Side-chain requirements for a minibinder against a DUF309 protein

A binder for this site must cover aromatic and aliphatic side chains while accommodating the charged groups that lie among them. The target, a DUF309 domain-containing protein from Anaerolinea, presents a largely helical surface on which tyrosines and tryptophans sit beside arginines, histidines and glutamates. All structures and effects described here come from computational prediction, and none has been confirmed by experiment.

The target sequence is: MNQLLHPNQPCTSQEAEEACTKAIHPSALRGIRAFNQGDYYAAHEELEIAWRAEKSVLRHVYRGILQIGLAYYHILRGNYRGAVKMFAYSRYWLSSFPDVCCGVHLEKLRQDAQKAESLLLKLGEENLSQFPKEFFKPIEMETC

The starting binder, of 80 residues, is: MSNLTKEDKKELAKLFKDYAKSGGSEDIAKFVDDVDKILEKRDEPFSFGVLLDVLAENDISEDELEALYNEIKDYKEENQ

A model of the two together, with the target as the first chain:
Amino acid sequence: MNQLLHPNQPCTSQEAEEACTKAIHPSALRGIRAFNQGDYYAAHEELEIAWRAEKSVLRHVYRGILQIGLAYYHILRGNYRGAVKMFAYSRYWLSSFPDVCCGVHLEKLRQDAQKAESLLLKLGEENLSQFPKEFFKPIEMETC
Amino acid sequence: MSNLTKEDKKELAKLFKDYAKSGGSEDIAKFVDDVDKILEKRDEPFSFGVLLDVLAENDISEDELEALYNEIKDYKEENQ
């Protein structure tokens, strides 16, 4: 019963959990550091390298993070429709993954993105210039 | 940060849409060259983010965007 793939998900939860045992790609680490410095465009470039290199479903994590960064980037550039699309795309790609994946606190990231998305929709395109940057939270990594 | 102007994005969007509509009958070398001329003017390398940004207001599916991205990247990696 638990083995059925949901039509609206990029992979099964079992596939996602297994993929999250892999080592994170070095370019993804660089991308996350750029993300946490607020350089969302540079973050997407590094995460794109990891995404292209990763052939397992783990690539969906890199794509989802990349697209959240681009959502923040589009908000900063005043691109309302681009931001809305990026939040929707990222929600799909990250939907099957556990709370922590390859040392990344994905559930916190999903919740932060959801809060930013909710505010974006509440403000609307007309008020996008008023979007508070405090909603762009850093990605948390597990520490040793 | 992307260096593309609004007019650059409009020109790029037309190039991308015309190529996609051609179904591969257009010369990919000329298409990529035309795209690169605009990007090089702004010192902006081609990326998935460029494609997503340029086509943000279009109704092209994410799957179609990814296919176009891969075609361009594969061409460039093989020929440049």

Every change is made in the binder, and each mutant is compared with the parent sequence, meaning the best design so far.

The first mutant combines serine 47 to alanine with leucine 52 to phenylalanine. The loop serine hydrogen-bonds to the target's His44, and the leucine, in helix 3, packs against its Met86. Relative to the parent sequence, the pair is predicted to disfavor complex formation strongly. No reliable bound structure emerges, so any explanation is inference: alanine lacks the hydroxyl, and phenylalanine may be too bulky.

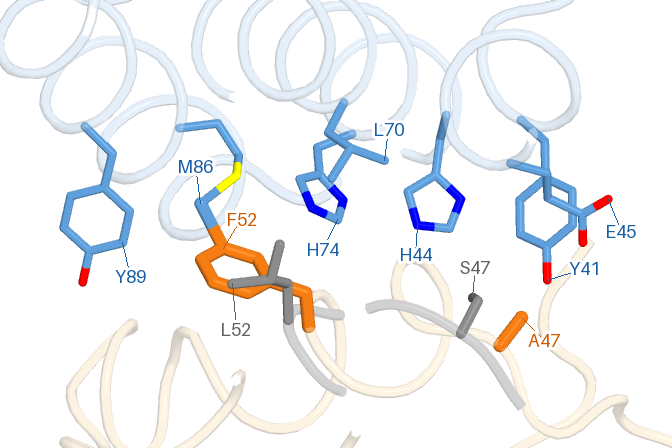
Serine 47 to alanine and leucine 52 to phenylalanine near the target's His44 and Met86, with old side chains gray, new ones orange and target residues blue. Dashes in these pictures mark polar contacts in a single prediction; some don't hold up in repeat predictions, and the text doesn't count them.

Glutamate 44 to tryptophan is paired with phenylalanine 48 to tyrosine. The glutamate hydrogen-bonds to the target's Tyr41, while the phenylalanine lies against its Glu48 and Trp51. The predicted affinity falls far below the parent's, and the binding mode is uncertain. A large indole or an added hydroxyl may be hard to accommodate.

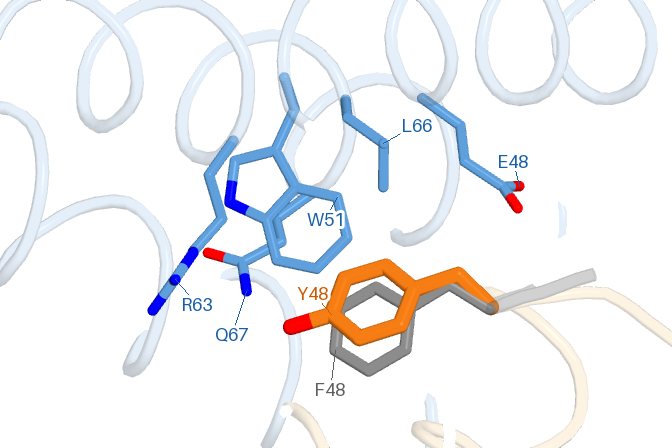
Phenylalanine 48 to tyrosine beside the target's Glu48, Trp51 and Arg63.

Serine 2 to aspartate accompanies lysine 73 to proline. The serine touches the target's Tyr41 and makes backbone hydrogen bonds with its Tyr73 and Arg77; the lysine rests on its Arg52. The prediction flags a large affinity loss and leaves the complex unresolved. Proline could disrupt helix 4, although the aspartate may also contribute.

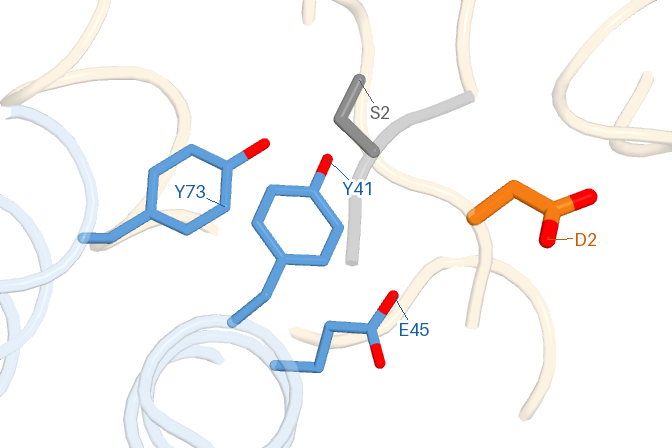
Serine 2 to aspartate, overlaid on the parent pose, with the target's Tyr41, Glu45 and Tyr73.

Methionine 1 to glutamine and aspartate 53 to alanine alter separate contacts. The methionine packs against the target's Tyr73 and Arg77, and the aspartate meets its His74 and hydrogen-bonds to its Asn79. Complex formation appears strongly disfavored in the model, which finds no dependable arrangement. Glutamine may be too polar, and alanine covers little surface.

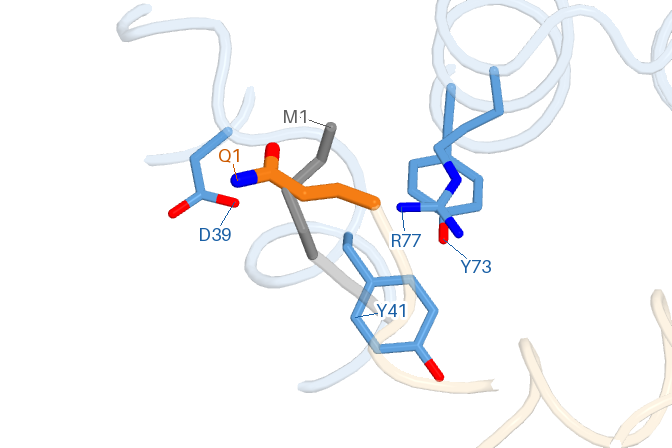
Methionine 1 to glutamine, overlaid on the parent pose, near the target's Tyr73 and Arg77.

Aspartate 53 to leucine is combined with lysine 73 to leucine, replacing the same partners of the target's His74, Asn79 and Arg52. The computed affinity roughly equals the parent's, and the parent is retained. Binder Leu53 loses the hydrogen bond but packs against the target's Tyr41, Leu70, Tyr73 and His74, while binder Leu73 still touches Arg52. Added nonpolar contact may offset lost polar interactions, which include the salt bridge from binder Glu66 to the target's Arg59.

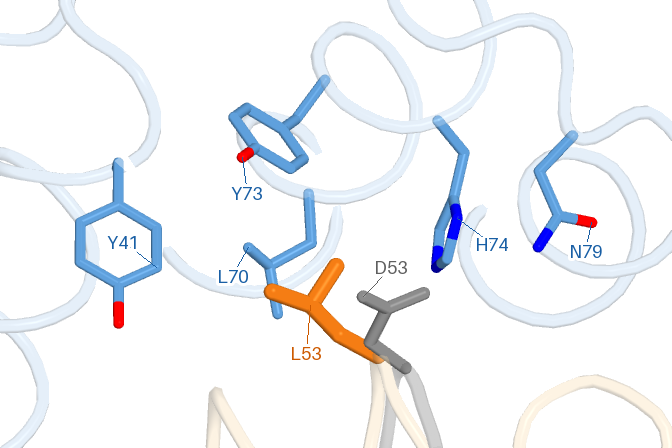
Aspartate 53 to leucine among the target's Tyr41, Leu70, Tyr73, His74 and Asn79.

Glutamate 62 to leucine comes with lysine 73 to tyrosine, the latter again beside the target's Arg52. The glutamate, in helix 4, forms a salt bridge with the target's Arg63, hydrogen-bonds to its Gln67 and Trp93, and packs against its Tyr89 and Trp93. A large affinity loss is predicted, without a credible complex. Leucine cannot supply those polar bonds, which is a plausible cause.

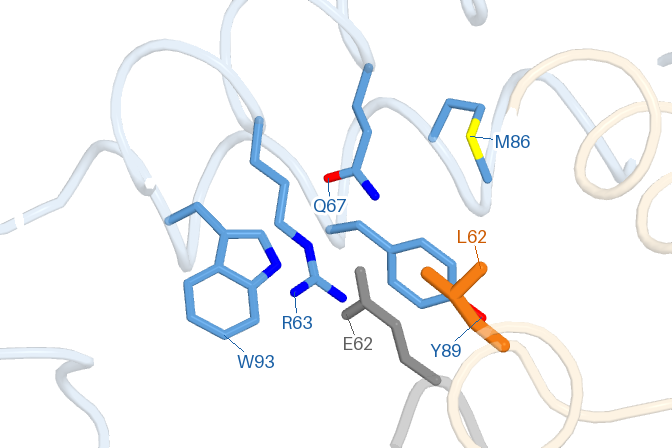
Glutamate 62 to leucine, overlaid on the parent pose, with the target's Arg63, Gln67 and Trp93.

Phenylalanine 48 to glycine is then joined to glutamate 62 to leucine, affecting both the ring against the target's Trp51 and the carboxylate at its Arg63. The pair is predicted to disfavor association strongly, and placement is again uncertain. Glycine removes the packing surface and may loosen helix 3, compounding the loss of the acid.

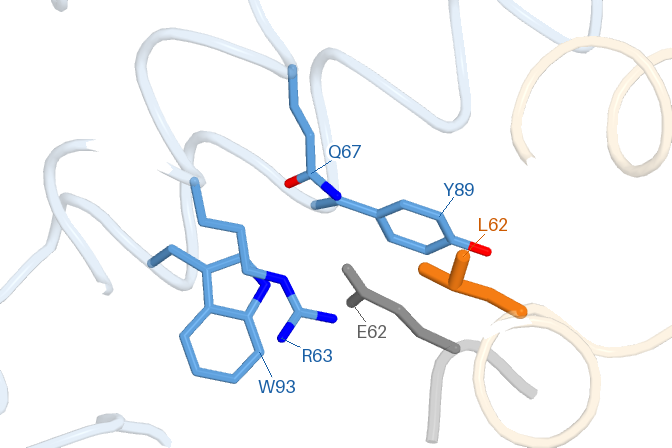
Glutamate 62 to leucine, superposed on the parent pose, near the target's Arg63, Gln67, Tyr89 and Trp93.

Serine 47 to histidine and phenylalanine 48 to valine replace neighbors that contact the target's His44, Glu48 and Trp51. The modelled affinity trails the parent's widely, with no settled binding mode. Histidine may crowd the serine's position, while valine has less reach than phenylalanine and suits helices poorly.

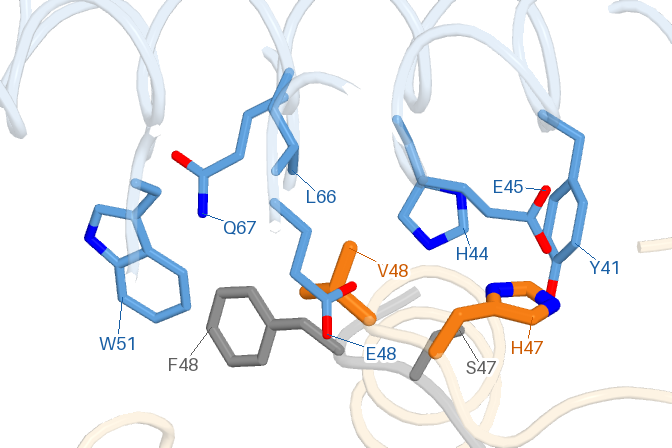
Serine 47 to histidine and phenylalanine 48 to valine, overlaid on the parent pose, by the target's His44, Glu48 and Trp51.

Glutamate 66 to glutamine is made with glutamate 77 to aspartate. The former packs on the target's Trp51 and pairs with its Arg59 and Arg63; the latter pairs with its Arg52. These changes signal a large predicted affinity loss and give no trustworthy structure. Neutralizing one acid and shortening the other could weaken the salt bridges along helix 4.

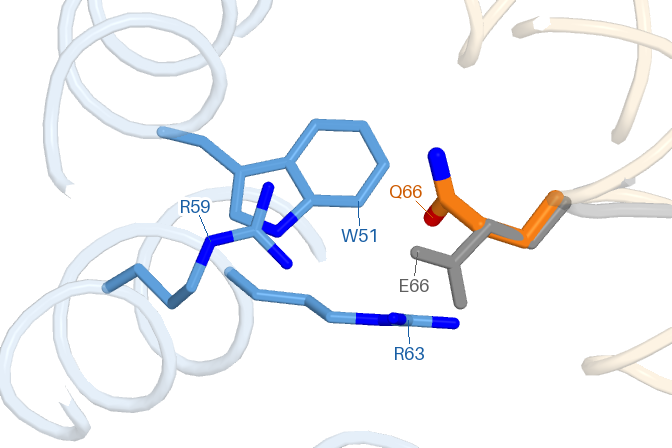
Glutamate 66 to glutamine, overlaid on the parent pose, with the target's Trp51, Arg59 and Arg63.

Glutamate 66 to proline and aspartate 74 to glutamine also concern arginine partners, the aspartate forming a salt bridge with the target's Arg52. In the prediction, complex formation is much less favorable and its geometry unclear. Two charges disappear, and proline probably distorts the helix.

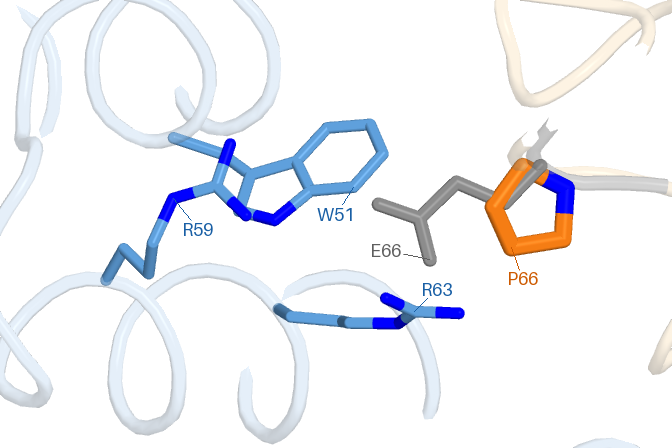
Glutamate 66 to proline, overlaid on the parent pose, with the target's Trp51, Arg59 and Arg63.

Leucine 52 to alanine accompanies tyrosine 69 to glutamate. The leucine contacts the target's Met86, while the tyrosine, in helix 4, hydrogen-bonds to its Glu48 and packs against Glu48, Trp51 and Arg52. Expected affinity is far lower than the parent's, and the binder cannot be placed reliably. Both changes reduce packing surface, and the new acid may repel the target's Glu48.

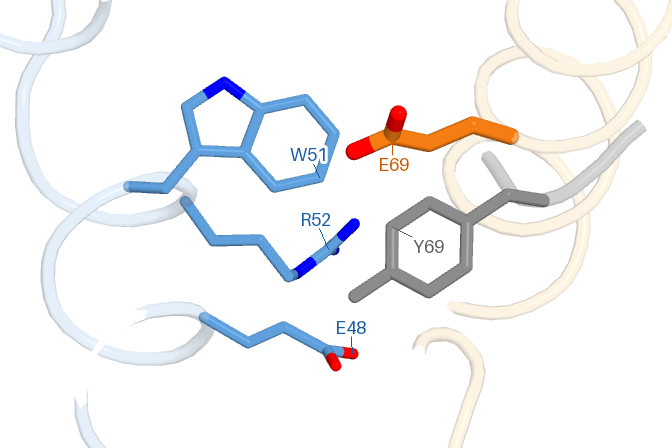
Tyrosine 69 to glutamate, overlaid on the parent pose, near the target's Glu48, Trp51 and Arg52.

Proline 45 to lysine is coupled with alanine 56 to histidine. The loop proline only grazes the target's Glu45, and the alanine makes a backbone hydrogen bond with its Lys85. The model flags a large affinity loss and yields no convincing complex. These sparse contacts explain little, though loop shape or crowding could matter.

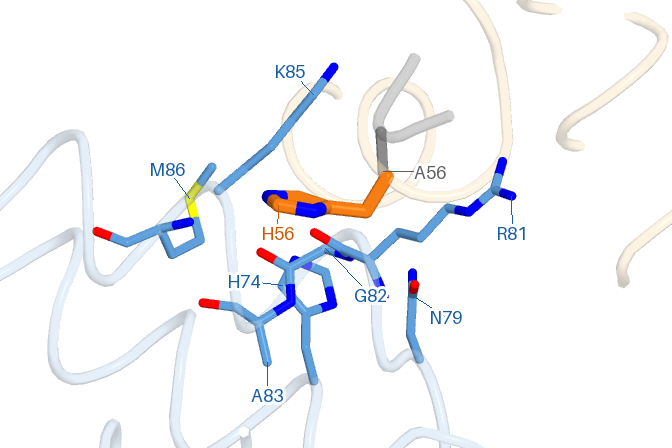
Alanine 56 to histidine, overlaid on the parent pose, near the target's Asn79, Arg81 and Lys85.

Methionine 1 to phenylalanine and leucine 4 to phenylalanine both lie near the amino terminus, where the methionine meets the target's Tyr73 and Arg77 and the leucine brushes its Arg77. Association is predicted to be strongly disfavored, with the interface left in doubt. Rigid rings may fit less readily than the aliphatic chains they replace.

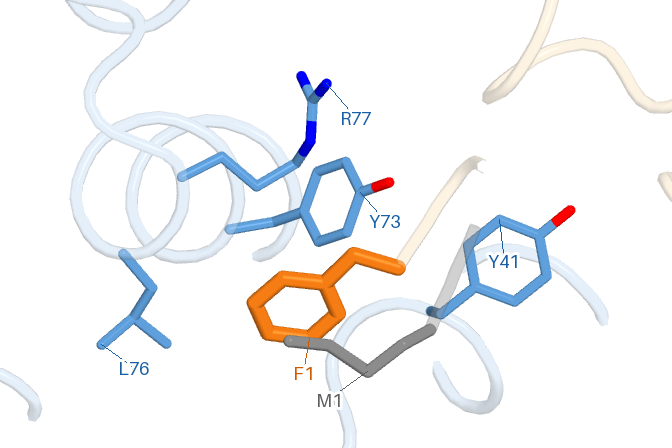
Methionine 1 to phenylalanine beside the target's Tyr41, Tyr73 and Arg77.

Serine 2 to methionine and tyrosine 69 to glutamine replace contacts with the target's Tyr41 and with its Glu48, Trp51 and Arg52, respectively. Computed affinity lies well below the parent's, and no bound geometry is secure. Glutamine can hydrogen-bond but lacks the ring's broad face, which may account for the loss.

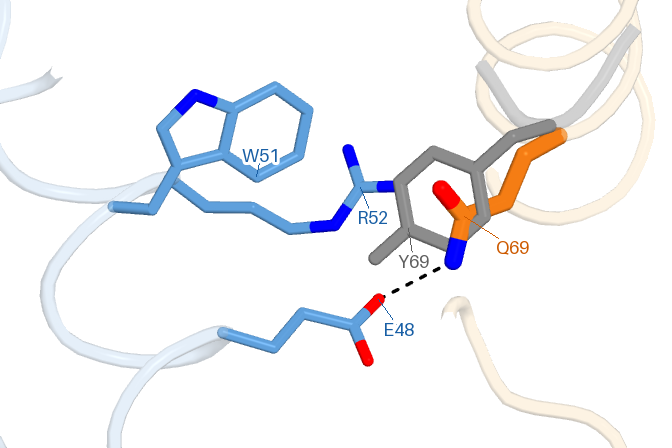
Tyrosine 69 to glutamine beside the target's Glu48, Trp51 and Arg52.

Phenylalanine 48 to leucine, together with tyrosine 69 to glutamine, replaces both rings that pack against the target's Glu48 and Trp51. A large affinity loss is again forecast, with an indeterminate complex. Aromatic packing here seems valuable, although neither change is tested alone.

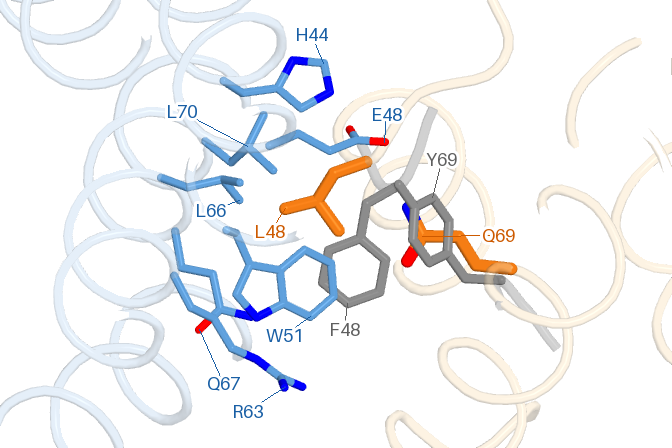
Phenylalanine 48 to leucine and tyrosine 69 to glutamine, overlaid on the parent pose, around the target's Glu48 and Trp51.

Serine 2 to lysine is combined with leucine 51 to alanine. The serine contacts the target's Tyr41, Tyr73 and Arg77, whereas the leucine, in helix 3, has no persistent target contact. The pair is predicted to favor complex formation, and this mutant becomes the parent sequence. Binder Lys2 keeps the Tyr41 packing and the backbone bond to Arg77, while Ala51 makes no steady contact. Binder Met1 gains contacts with the target's Tyr41, His44 and Leu70, and binder Lys9 no longer lies close to the like-charged Arg77. A better-seated amino terminus may explain the gain, though either change could be responsible.

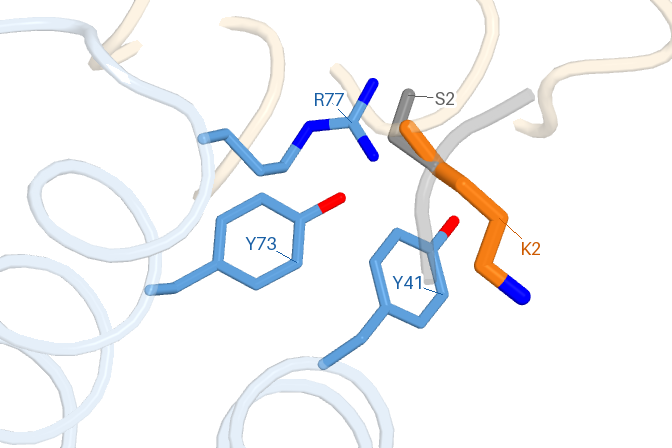
Serine 2 to lysine with the target's Tyr41, Tyr73 and Arg77.

On this parent, leucine 55 to glycine is paired with aspartate 74 to asparagine. The leucine, in helix 3, packs against the target's Tyr89 and makes a backbone hydrogen bond with its Lys85; the aspartate now only skims its Arg52. The predicted affinity exceeds the parent's, and both changes are kept. Binder Gly55 has no stable contact and Asn74 remains marginal, but binder Leu52 reaches the target's Tyr89, and Met1 and Asp53 both gain contact with its His74. Removing the leucine side chain may let the helix settle differently, although the two changes are not separated.

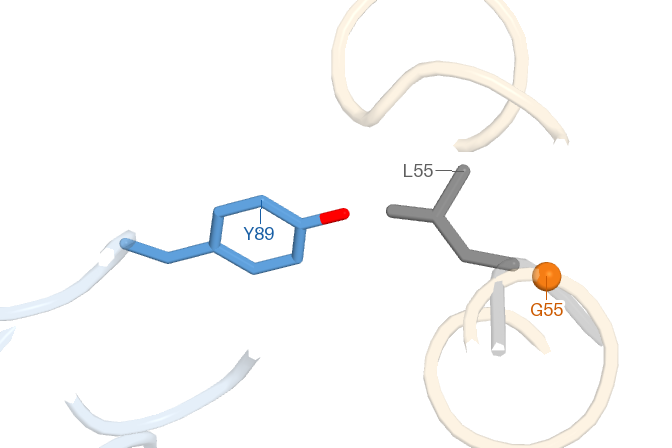
Leucine 55 to glycine beside the target's Tyr89.

This mutant is the best design overall, with a confidently modelled interface and a predicted affinity far above that of the start. It carries serine 2 to lysine, leucine 51 to alanine, leucine 55 to glycine and aspartate 74 to asparagine.

Its sequence is: MKNLTKEDKKELAKLFKDYAKSGGSEDIAKFVDDVDKILEKRDEPFSFGVALDVGAENDISEDELEALYNEIKNYKEENQ

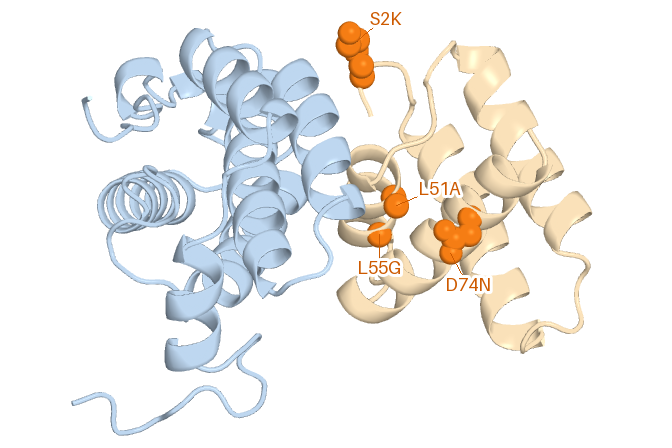
The final complex, with the target pale blue, the binder pale orange and side chains that differ from the start as orange spheres.

The predictions favor a binder that matches this mixed surface piece by piece, though paired changes leave individual requirements provisional. Aromatic rings at binder positions 48 and 69 cover the target's Glu48 and Trp51, while glutamates at 62, 66 and 77 meet its Arg63 and Arg52. A flexible, nonpolar Met1 lies among the target's Tyr41, His44, Leu70, Tyr73 and His74, a small polar Ser47 bonds to its His44, and Leu52 packs against its Met86 and Tyr89. Binder positions 53 and 73 tolerate leucine together, and the favored design has lysine at 2, small residues at 51 and 55, and a neutral amide at 74. The predictions argue against proline in helix 4, against removing the central rings or the acids at 62 and 66, and against extra bulk at binder positions 47, 52 and 56.